# Reshaping a minibinder against dihydrofolate reductase

The surface covered by the binder lay on dihydrofolate reductase from Cytophagales. It comprised a largely hydrophobic set of strand residues, loops rich in aspartate, and a helix carrying both basic and nonpolar side chains.

Target sequence: MKRVKLFIATSLDGFIARTNGDVDWLYTDQDYGYTDFLESIDTVLMGGKTYRQVLGFGDWPYSTKKSYIFTHDLQSESTDEVTFIHHDIPGCVRRLKEEKGKDIWLVGGAEINTILMEAGLIDELWLFKMPVLLGSGVPLFNSSKSETWFQIKDIEEFDSGLVKMIYHRR

Starting binder, 83 residues: SIEEKVKELVRLYKRSAQIGRGYELRQFAEKAAGNPEALEELIEYLEEFNEVVDELDENPGDEELERRYEELREKMKEVRKKL

Predicted starting complex, target first:
């Protein structure tokens, strides 16, 4: 089965962005293993807002990958590069996990992260702890009544003070 | 300064500027410093672009917002050719 991987930076106090969505606090000094991670996946999952933001880059940066956009916007038309899914997000992801190939990157945002977390469909957390307290912001996951346990598989410290942690779902 | 421009681009690219991707934005900003007027133009379009994205999130399917969104994408595409 393909593994669903959430690859993301957080502040020490657990935020992924400022309240207004800004991520100006992220380091830009090195790759932090992003290139190797991107080579390990063949599929990206994201919400509609994230999709629209990515289009601000110009060219689609995931053109060599299968891209699935989970959106409520029924007017969206699929292309050779992008498939729009309007319902049954967990069912779609379960079917994707049964395909042969490389792994799946859950790009975000928080709504999709939470839906998949509650469905038990996030297999790995690739967390990059930035050495900063933001004080407030957007949480990695929205509120949930369930708890899910993970096992640490790898830790890497960087000279910048950033710490990479890889957790696998138990 | 180049650091200020990098930080502003990371802020404006939001979730697209994920860890590791910010390194690519730094390299872009360093190259784009060769045409600072075009870089400022891109930044101004990105500011409006993000506002339209937020409004579309709250008003899905609004035709005028969709038109402005596509217009801004085309304008940014043209500006990027200068960089």
């Amino acid at each position: 089965m393909k593994r669903v991987k959430l690859f993301i930076a957080t502040s020490l106090d657990g935020f992924i962005a400022r309240t207004n969505g800004d991520v100006d606090w992220l380091y830009t000094d090195q790759d932090y293993g992003y290139t190797d991670f991107l080579e390990s996946i063949d599929t990206v999952l994201m919400g509609g807002k994230t999709y629209r933001q990515v289009l601000g880059f110009g060219d689609w940066p995931y053109s060599t990958k299968k891209s699935y956009i989970f959106t409520h916007d029924l007017q969206s038309e699929s292309t050779d590069e992008v498939t729009f899914i309007h319902h049954d997000i967990p069912g779609c992801v379960r079917r994707l996990k049964e395909e042969k190939g490389k792994d799946i990157w859950l790009v975000g945002g928080a709504e999709i992260n939470t839906i998949l977390m509650e469905a038990g469909l996030i297999d790995e957390l690739w967390l990059f702890k930035m050495p900063v307290l933001l004080g407030s912001g957007v949480p990695l996951f929205n509120s949930s009544k369930s708890e899910t346990w993970f096992q640490i598989k790898d830790i890497e410290e960087f000279d910048s003070g950033l710490v990479k942690m890889i957790y696998h779902r138990r | 300064s180049i650091e200020e421009k990098v930080k502003e681009l990371v802020r404006l690219y939001k979730r697209s500027a994920q860890i590791g991707r910010g390194y690519e934005l730094r390299q872009f900003a360093e190259k784009a410093a060769g045409n600072p007027e075009a870089l400022e133009e891109l930044i101004e379009y990105l500011e409006e672009f993000n506002e339209v994205v937020d409004e579309l999130d709250e008003n899905p399917g609004d035709e005028e917002l969709e038109r402005r969104y596509e217009e801004l994408r085309e304008k940014m595409k043209e500006v990027r050719k200068k960089l």

The loop between the binder's first two helices reached the strands around target Phe7 and Ala9. Its second helix lay near target Thr28 and Tyr34, while its third and fourth met the target helix running from Lys49 to Phe57.

All structures and binding effects here were computed, not measured, and may be mistaken. Each step made one or two swaps in the incumbent, the best binder so far, and only a predicted improvement was carried forward.

## Step 1: Lysine for Val53, leucine for Arg73

In a word, the prediction for lysine in place of Val53 and leucine in place of Arg73 was worse, and by a wide margin. Valine had rested against target Lys49 and Arg52, whereas lysine only grazed target Arg52 and Gln53. Leucine preserved the contact with target Leu55. A positive charge beside a basic patch was a plausible cause, though the swaps were not separated.

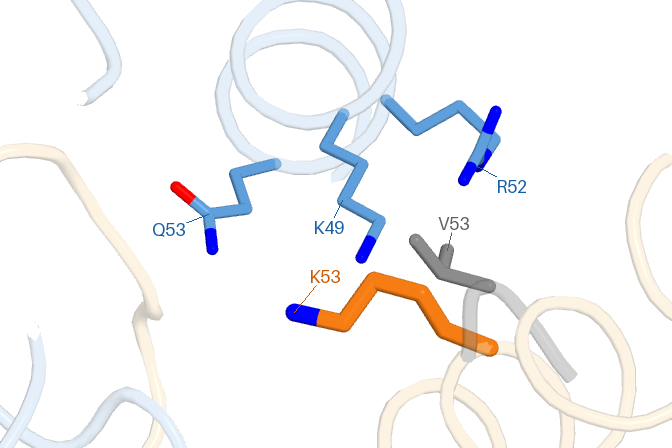
Lysine in place of binder Val53 near target Lys49, Arg52 and Gln53, with the old side chain gray, the new one orange and target residues blue. Throughout, dashed lines are the polar contacts of just the one model drawn; the text follows the consensus of the predictions, so the two can differ.

## Step 2: Isoleucine for Lys14, asparagine for Arg26

The expected effect on affinity of isoleucine in place of Lys14 and asparagine in place of Arg26 was negligible. Isoleucine met target Val23 and gave up the salt bridge to target Asp22, but binder Arg15 took over that bridge, perhaps compensating. Asparagine still hydrogen-bonded to the backbone of target Thr28.

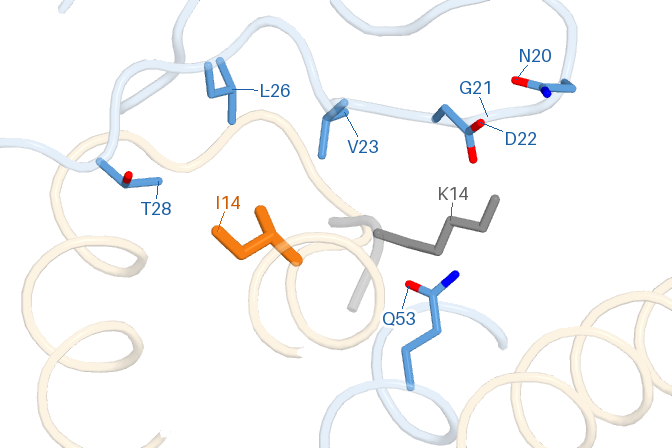
Isoleucine in place of binder Lys14, with target Asp22, Val23 and Gln53.

## Step 3: Leucine for Arg15, tyrosine for Arg73

Modelled target engagement with leucine in place of Arg15 and tyrosine in place of Arg73 was comparable to the incumbent's. Position 15 made only glancing contact before and after, and tyrosine lay against target Leu55 as arginine had. Neither charge appeared essential in this pose.

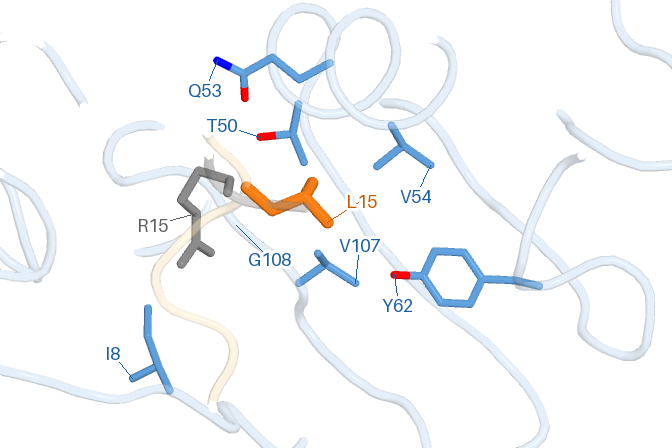
Leucine in place of binder Arg15, with target Thr50, Gln53 and Val54.

## Step 4: Threonine for Lys7, alanine for Gln18

With threonine in place of Lys7 and alanine in place of Gln18, predicted binding came out about equal to the incumbent's. Position 7 remained at the fringe of target Asp24. Glutamine had touched target Ile8 and hydrogen-bonded to the backbone of target Ala9; alanine met target Trp105 instead, suggesting that those contacts were replaceable.

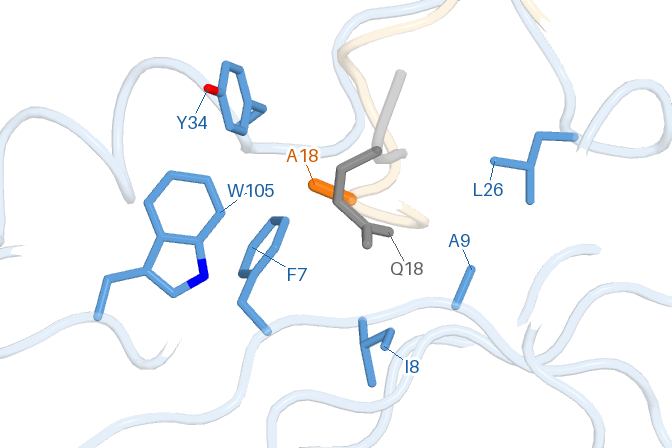
Alanine in place of binder Gln18, with target Ile8, Ala9 and Trp105.

## Step 5: Serine for Glu66

With serine in place of Glu66, computed binding went down sharply. Glutamate had formed a salt bridge with target Arg52, despite lying near the like charge of target Asp73. The short, neutral serine found no lasting partner. The bridge was apparently worth much more than any relief from repulsion.

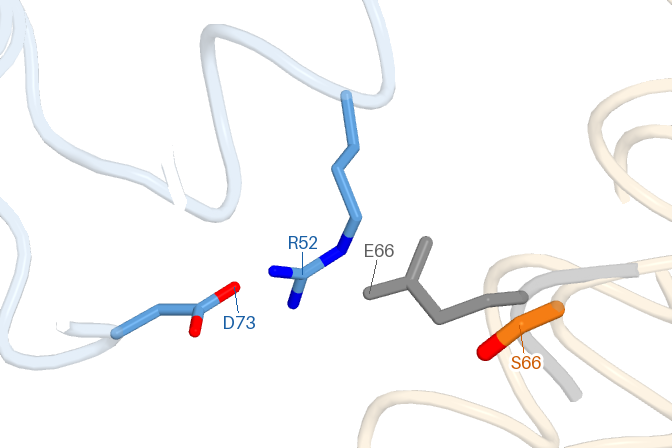
Serine in place of binder Glu66, with target Arg52 and Asp73.

## Step 6: Aspartate for Gln18, phenylalanine for Tyr69

The binder with aspartate in place of Gln18 and phenylalanine in place of Tyr69 was expected to bind more avidly, and it became the incumbent. Position 18 moved from target Ile8 and Ala9 to target Phe7 and Trp105. Phenylalanine, lacking the hydroxyl, lost the hydrogen bond to the backbone of target Arg52, but stayed against that residue and reached target Leu55. Elsewhere, binder Arg11 gained a salt bridge to target Asp22 as binder Lys14 lost one. Better nonpolar packing may have helped, but neither swap could be credited alone.

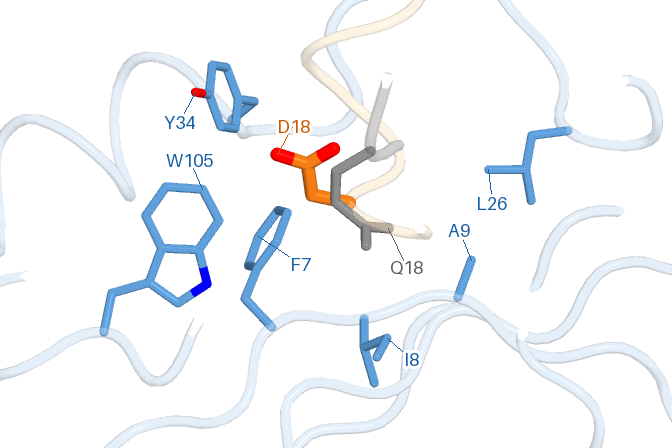
Aspartate in place of binder Gln18, with target Phe7, Ile8, Ala9 and Trp105.

## Step 7: Tryptophan for Gly20

The one-word forecast for tryptophan in place of Gly20 was worse. Glycine had scarcely met the target, while the indole pressed against target Phe7, Ile8, Tyr34 and Trp105. Binder Ile19, however, lost its contact with target Phe7. The bulky ring may have won its contacts by crowding a well-seated neighbour.

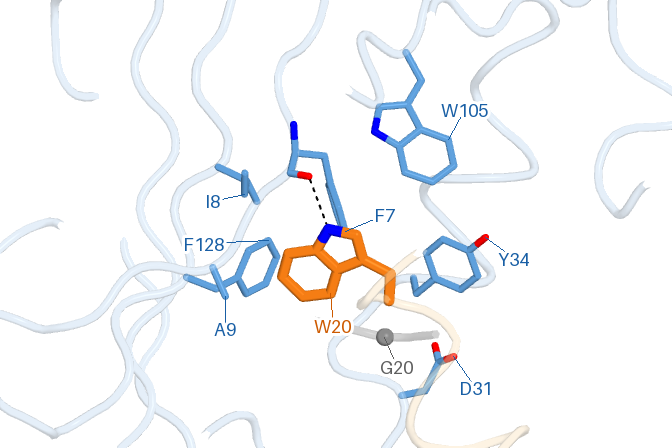
Tryptophan in place of binder Gly20, with target Phe7, Ile8, Tyr34 and Trp105.

## Step 8: Proline for Arg15

No appreciable effect on affinity was expected from proline in place of Arg15. In the incumbent, arginine had hydrogen-bonded to the backbone of target Asn20 and paired with target Asp22. Proline instead leaned on target Phe57. Binder Arg11 also lost its bridge to target Asp22, but binder Lys14 regained one, so the changes may have balanced.

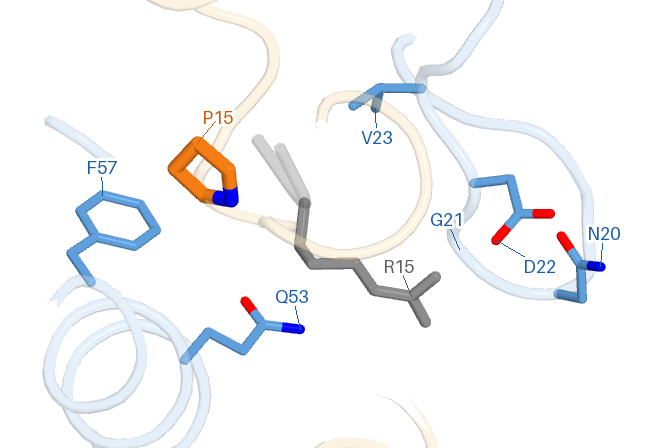
Proline in place of binder Arg15, with target Asn20, Asp22 and Phe57.

## Step 9: Tyrosine for Arg26

Tyrosine in place of Arg26 improved predicted target engagement relative to the incumbent. By this stage arginine only brushed target Thr28 and Asp29, whereas tyrosine settled against that threonine. A flat ring probably offered a steadier packing surface than a flexible chain. Binder Lys14 also recovered its salt bridge to target Asp22. The swap joined Asp18 and Phe69 in the new incumbent.

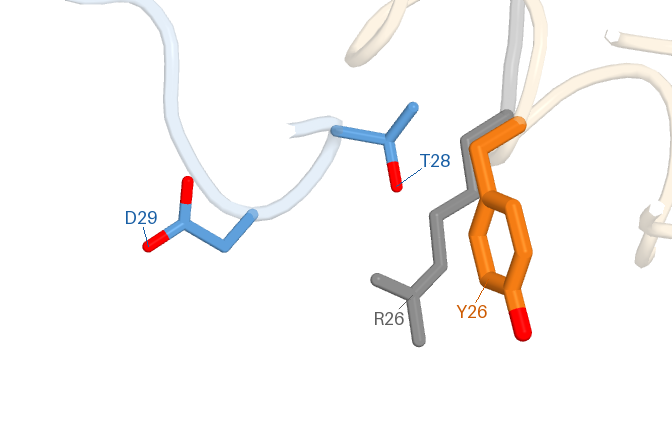
Tyrosine in place of binder Arg26, with target Thr28 and Asp29.

## Step 10: Isoleucine for Ser16

With isoleucine in place of Ser16, modelled binding came out weaker than the incumbent's. Serine had hydrogen-bonded to the backbone of target Val107. Isoleucine, larger and without a hydroxyl, lay against target Gln53, Val54 and Phe57 instead. The new packing apparently did not repay the lost polar contact.

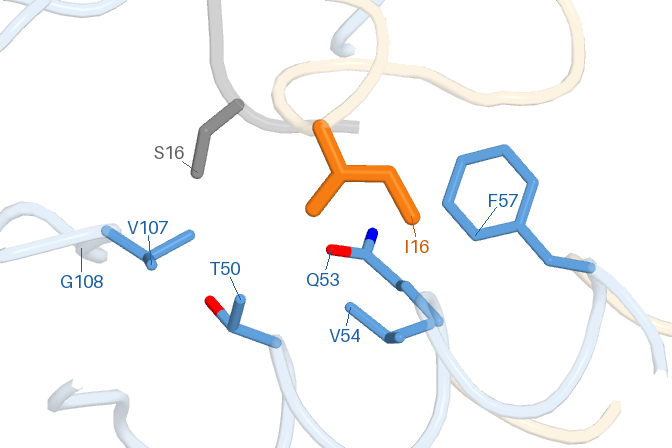
Isoleucine in place of binder Ser16, with target Gln53, Val54, Phe57 and Val107.

## Step 11: Valine for Ile19

Predicted binding stayed about level with valine in place of Ile19. The shorter side chain no longer reached target Leu26 or Leu162, but kept target Phe7, Tyr32 and Phe128. A branched hydrophobic group against these aromatic rings seemed sufficient. With no gain, Ile19 remained.

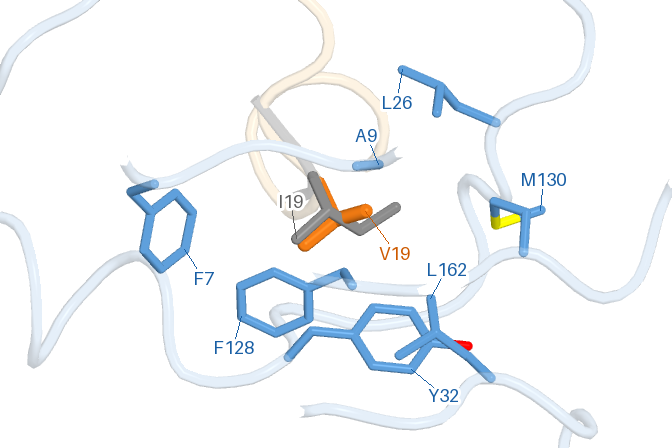
Valine in place of binder Ile19, with target Phe7, Leu26, Tyr32, Phe128 and Leu162.

## Step 12: Isoleucine for Ser16, proline for Ala17

The binder with isoleucine in place of Ser16 and proline in place of Ala17 was predicted to bind less avidly than the incumbent. Proline kept the backbone hydrogen bond to target Ala9 and the contact with target Ile16, gaining target Ile8 but losing target Leu26. Isoleucine met target Thr50 and again forfeited the bond to target Val107. Since isoleucine had been unfavorable alone, proline's own effect remained uncertain.

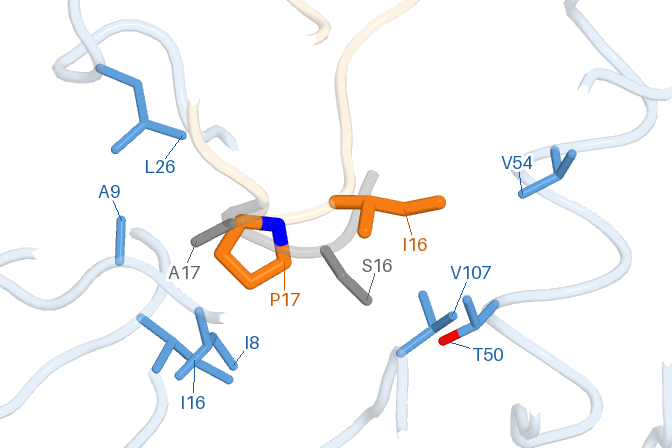
Isoleucine and proline in place of binder Ser16 and Ala17, with target Ala9, Ile16, Thr50 and Val107.

## Step 13: Serine for Lys14

Summed up in a word, the computed result for serine in place of Lys14 was worse. Lysine had bridged to target Asp22 and touched target Gln53; serine merely skimmed target Val23. Binder Ser16 also lost its bond to target Val107. Unlike in step 2, binder Arg15 gained no replacement bridge, which may explain why losing lysine mattered here.

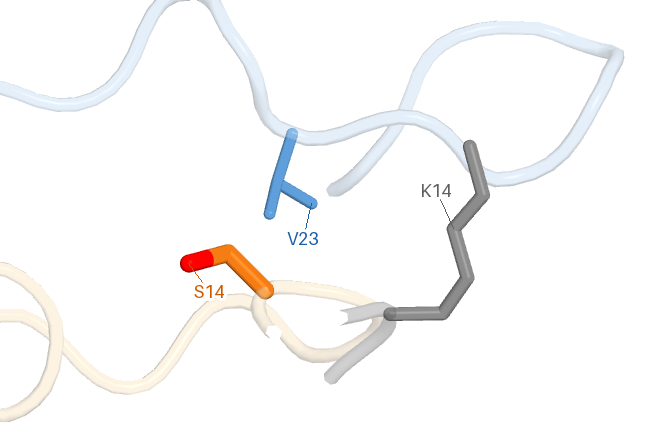
Serine in place of binder Lys14 near target Val23, with the old binder laid onto the new pose.

## Step 14: Alanine for Gly22

The predicted effect on affinity of alanine in place of Gly22 was detrimental. Glycine had hardly reached target Thr28, while alanine made contact with target Leu26. Several binder loop contacts shifted, including the loss of Ser16's packing against target Val107. The added methyl may have nudged the loop, but the contacts gave no clear explanation.

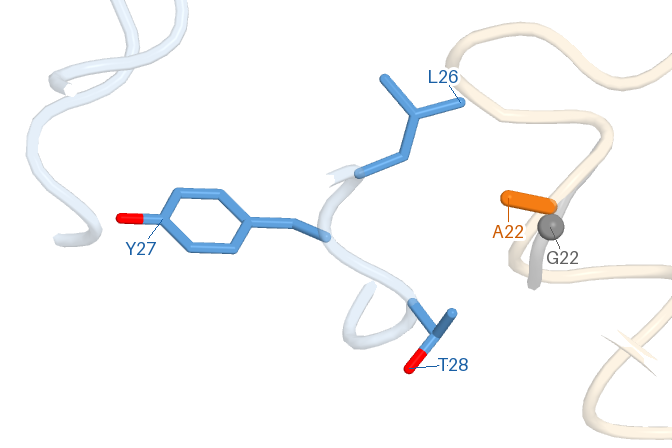
Alanine in place of binder Gly22, with target Leu26, Tyr27 and Thr28.

## Step 15: Leucine for Tyr13, lysine for Arg73

Leucine in place of Tyr13 and lysine in place of Arg73 reduced modelled target engagement. Tyrosine had rested on target Phe57, which leucine only grazed, while lysine maintained the contact with target Leu55. Binder Lys14 lost its bridge to target Asp22. Suspicion fell on position 13, although this pair could not establish the cause.

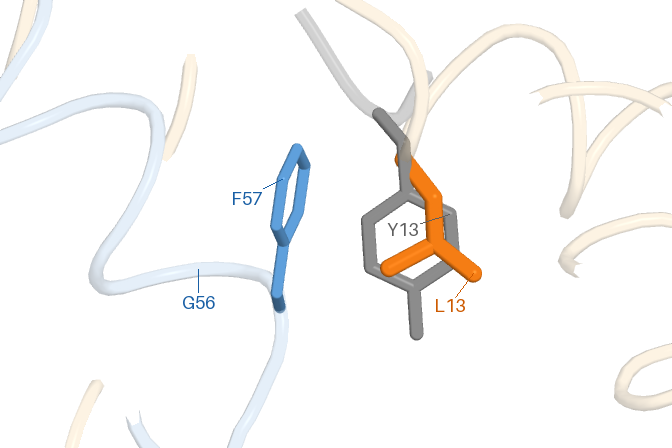
Leucine in place of binder Tyr13, with target Gly56 and Phe57.

## Step 16: Leucine for Glu24, serine for Leu46

With leucine in place of Glu24 and serine in place of Leu46, computed binding came out weaker. The new leucine stayed against target Tyr34 and removed a negative charge near target Asp31, ordinarily a welcome change. Position 46 had no stable target contact in either form. Serine may have destabilized the binder's third helix, but the contacts at these positions did not explain the decline.

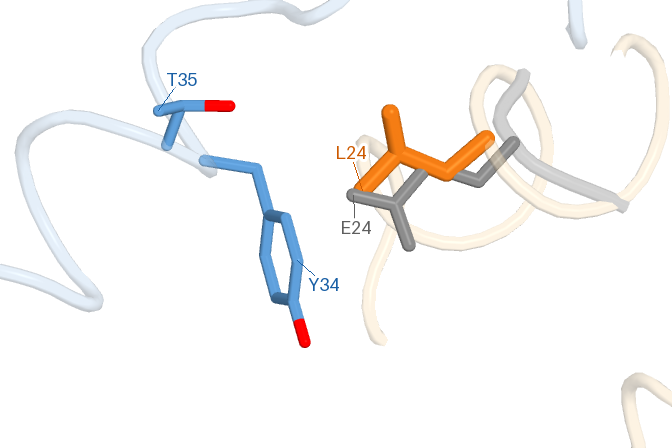
Leucine in place of binder Glu24, with target Tyr34 and Thr35.

## Step 17: Leucine for Tyr13

With leucine in place of Tyr13 as the only swap, predicted binding went down. Leucine did reach target Phe57 this time, yet binder Lys14 again lost target Asp22, which paired with binder Arg15 instead. The swap was thus unfavorable without any change at position 73. An aromatic ring may have suited the target's phenylalanine better and helped to position the loop.

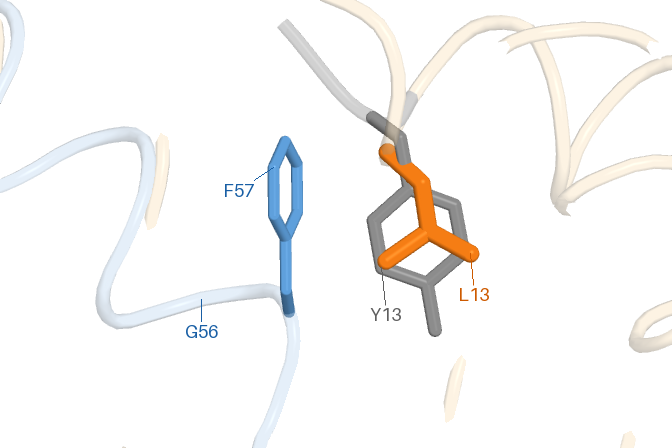
Leucine in place of binder Tyr13, beside target Gly56 and Phe57.

## Step 18: Valine for Ala17

The binder with valine in place of Ala17 was expected to bind less avidly than the incumbent. Alanine had nestled among target Ala9, Ile16 and Leu26, forming a backbone-to-backbone hydrogen bond with the first. Valine lost that bond and only brushed target Val23 and Leu26. Its branched side chain probably kept the two backbones apart.

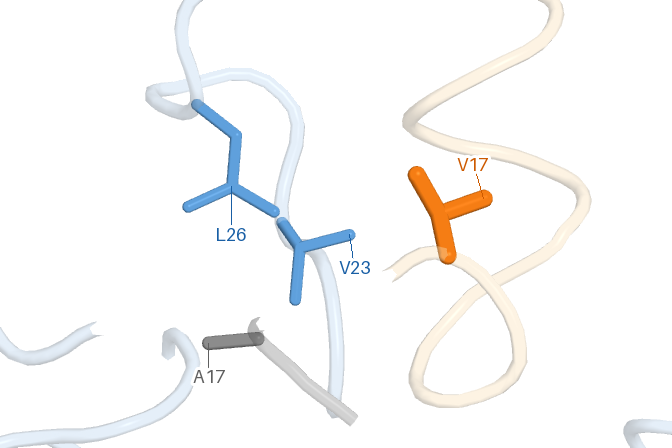
Valine in place of binder Ala17 near target Val23 and Leu26, with the old binder laid onto the new pose.

## The resulting design

The best design was the incumbent from step 9, with aspartate in place of Gln18, tyrosine in place of Arg26 and phenylalanine in place of Tyr69. Its predicted binding was far better than the starting binder's, and its interface was modelled with confidence.

Final sequence: SIEEKVKELVRLYKRSADIGRGYELYQFAEKAAGNPEALEELIEYLEEFNEVVDELDENPGDEELERRFEELREKMKEVRKKL

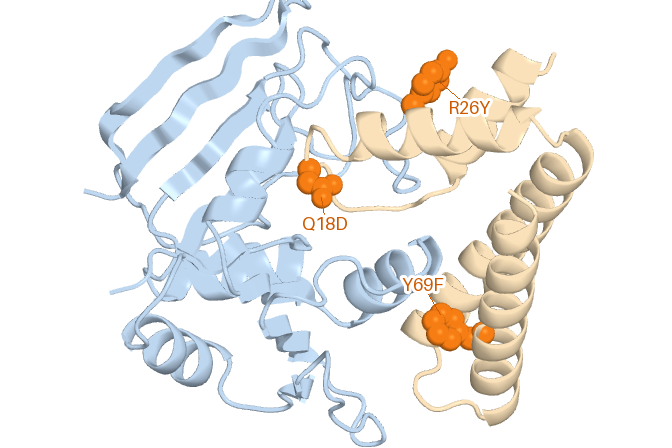
The whole final complex, with the target pale blue, the binder pale orange and side chains that differ from the start as orange spheres.

## What this target wants from a binder

In the binder's loop, the predictions favored an aromatic residue at 13 against target Phe57, and a basic residue, such as Lys14, paired with target Asp22. They preferred a small polar side chain at 16 by the backbone of target Val107, and alanine at 17 against target Ala9. Either isoleucine or valine served at 19, among target Phe7, Tyr32 and Phe128.

On the binder's helices, they favored tyrosine at 26 against target Thr28 and, strongly, an acidic side chain at 66 opposite target Arg52. Phenylalanine at 69, beside target Arg52 and Leu55, was favored together with aspartate at 18, their separate contributions unknown. Binder position 15 tolerated quite different residues.

The predictions argued against extra bulk at binder positions 16, 17, 20 and 22, even where it made new contacts. Less certainly, because the evidence came from paired swaps, they favored keeping binder Leu46 and keeping position 53 nonpolar, with no positive charge facing target Lys49 and Arg52.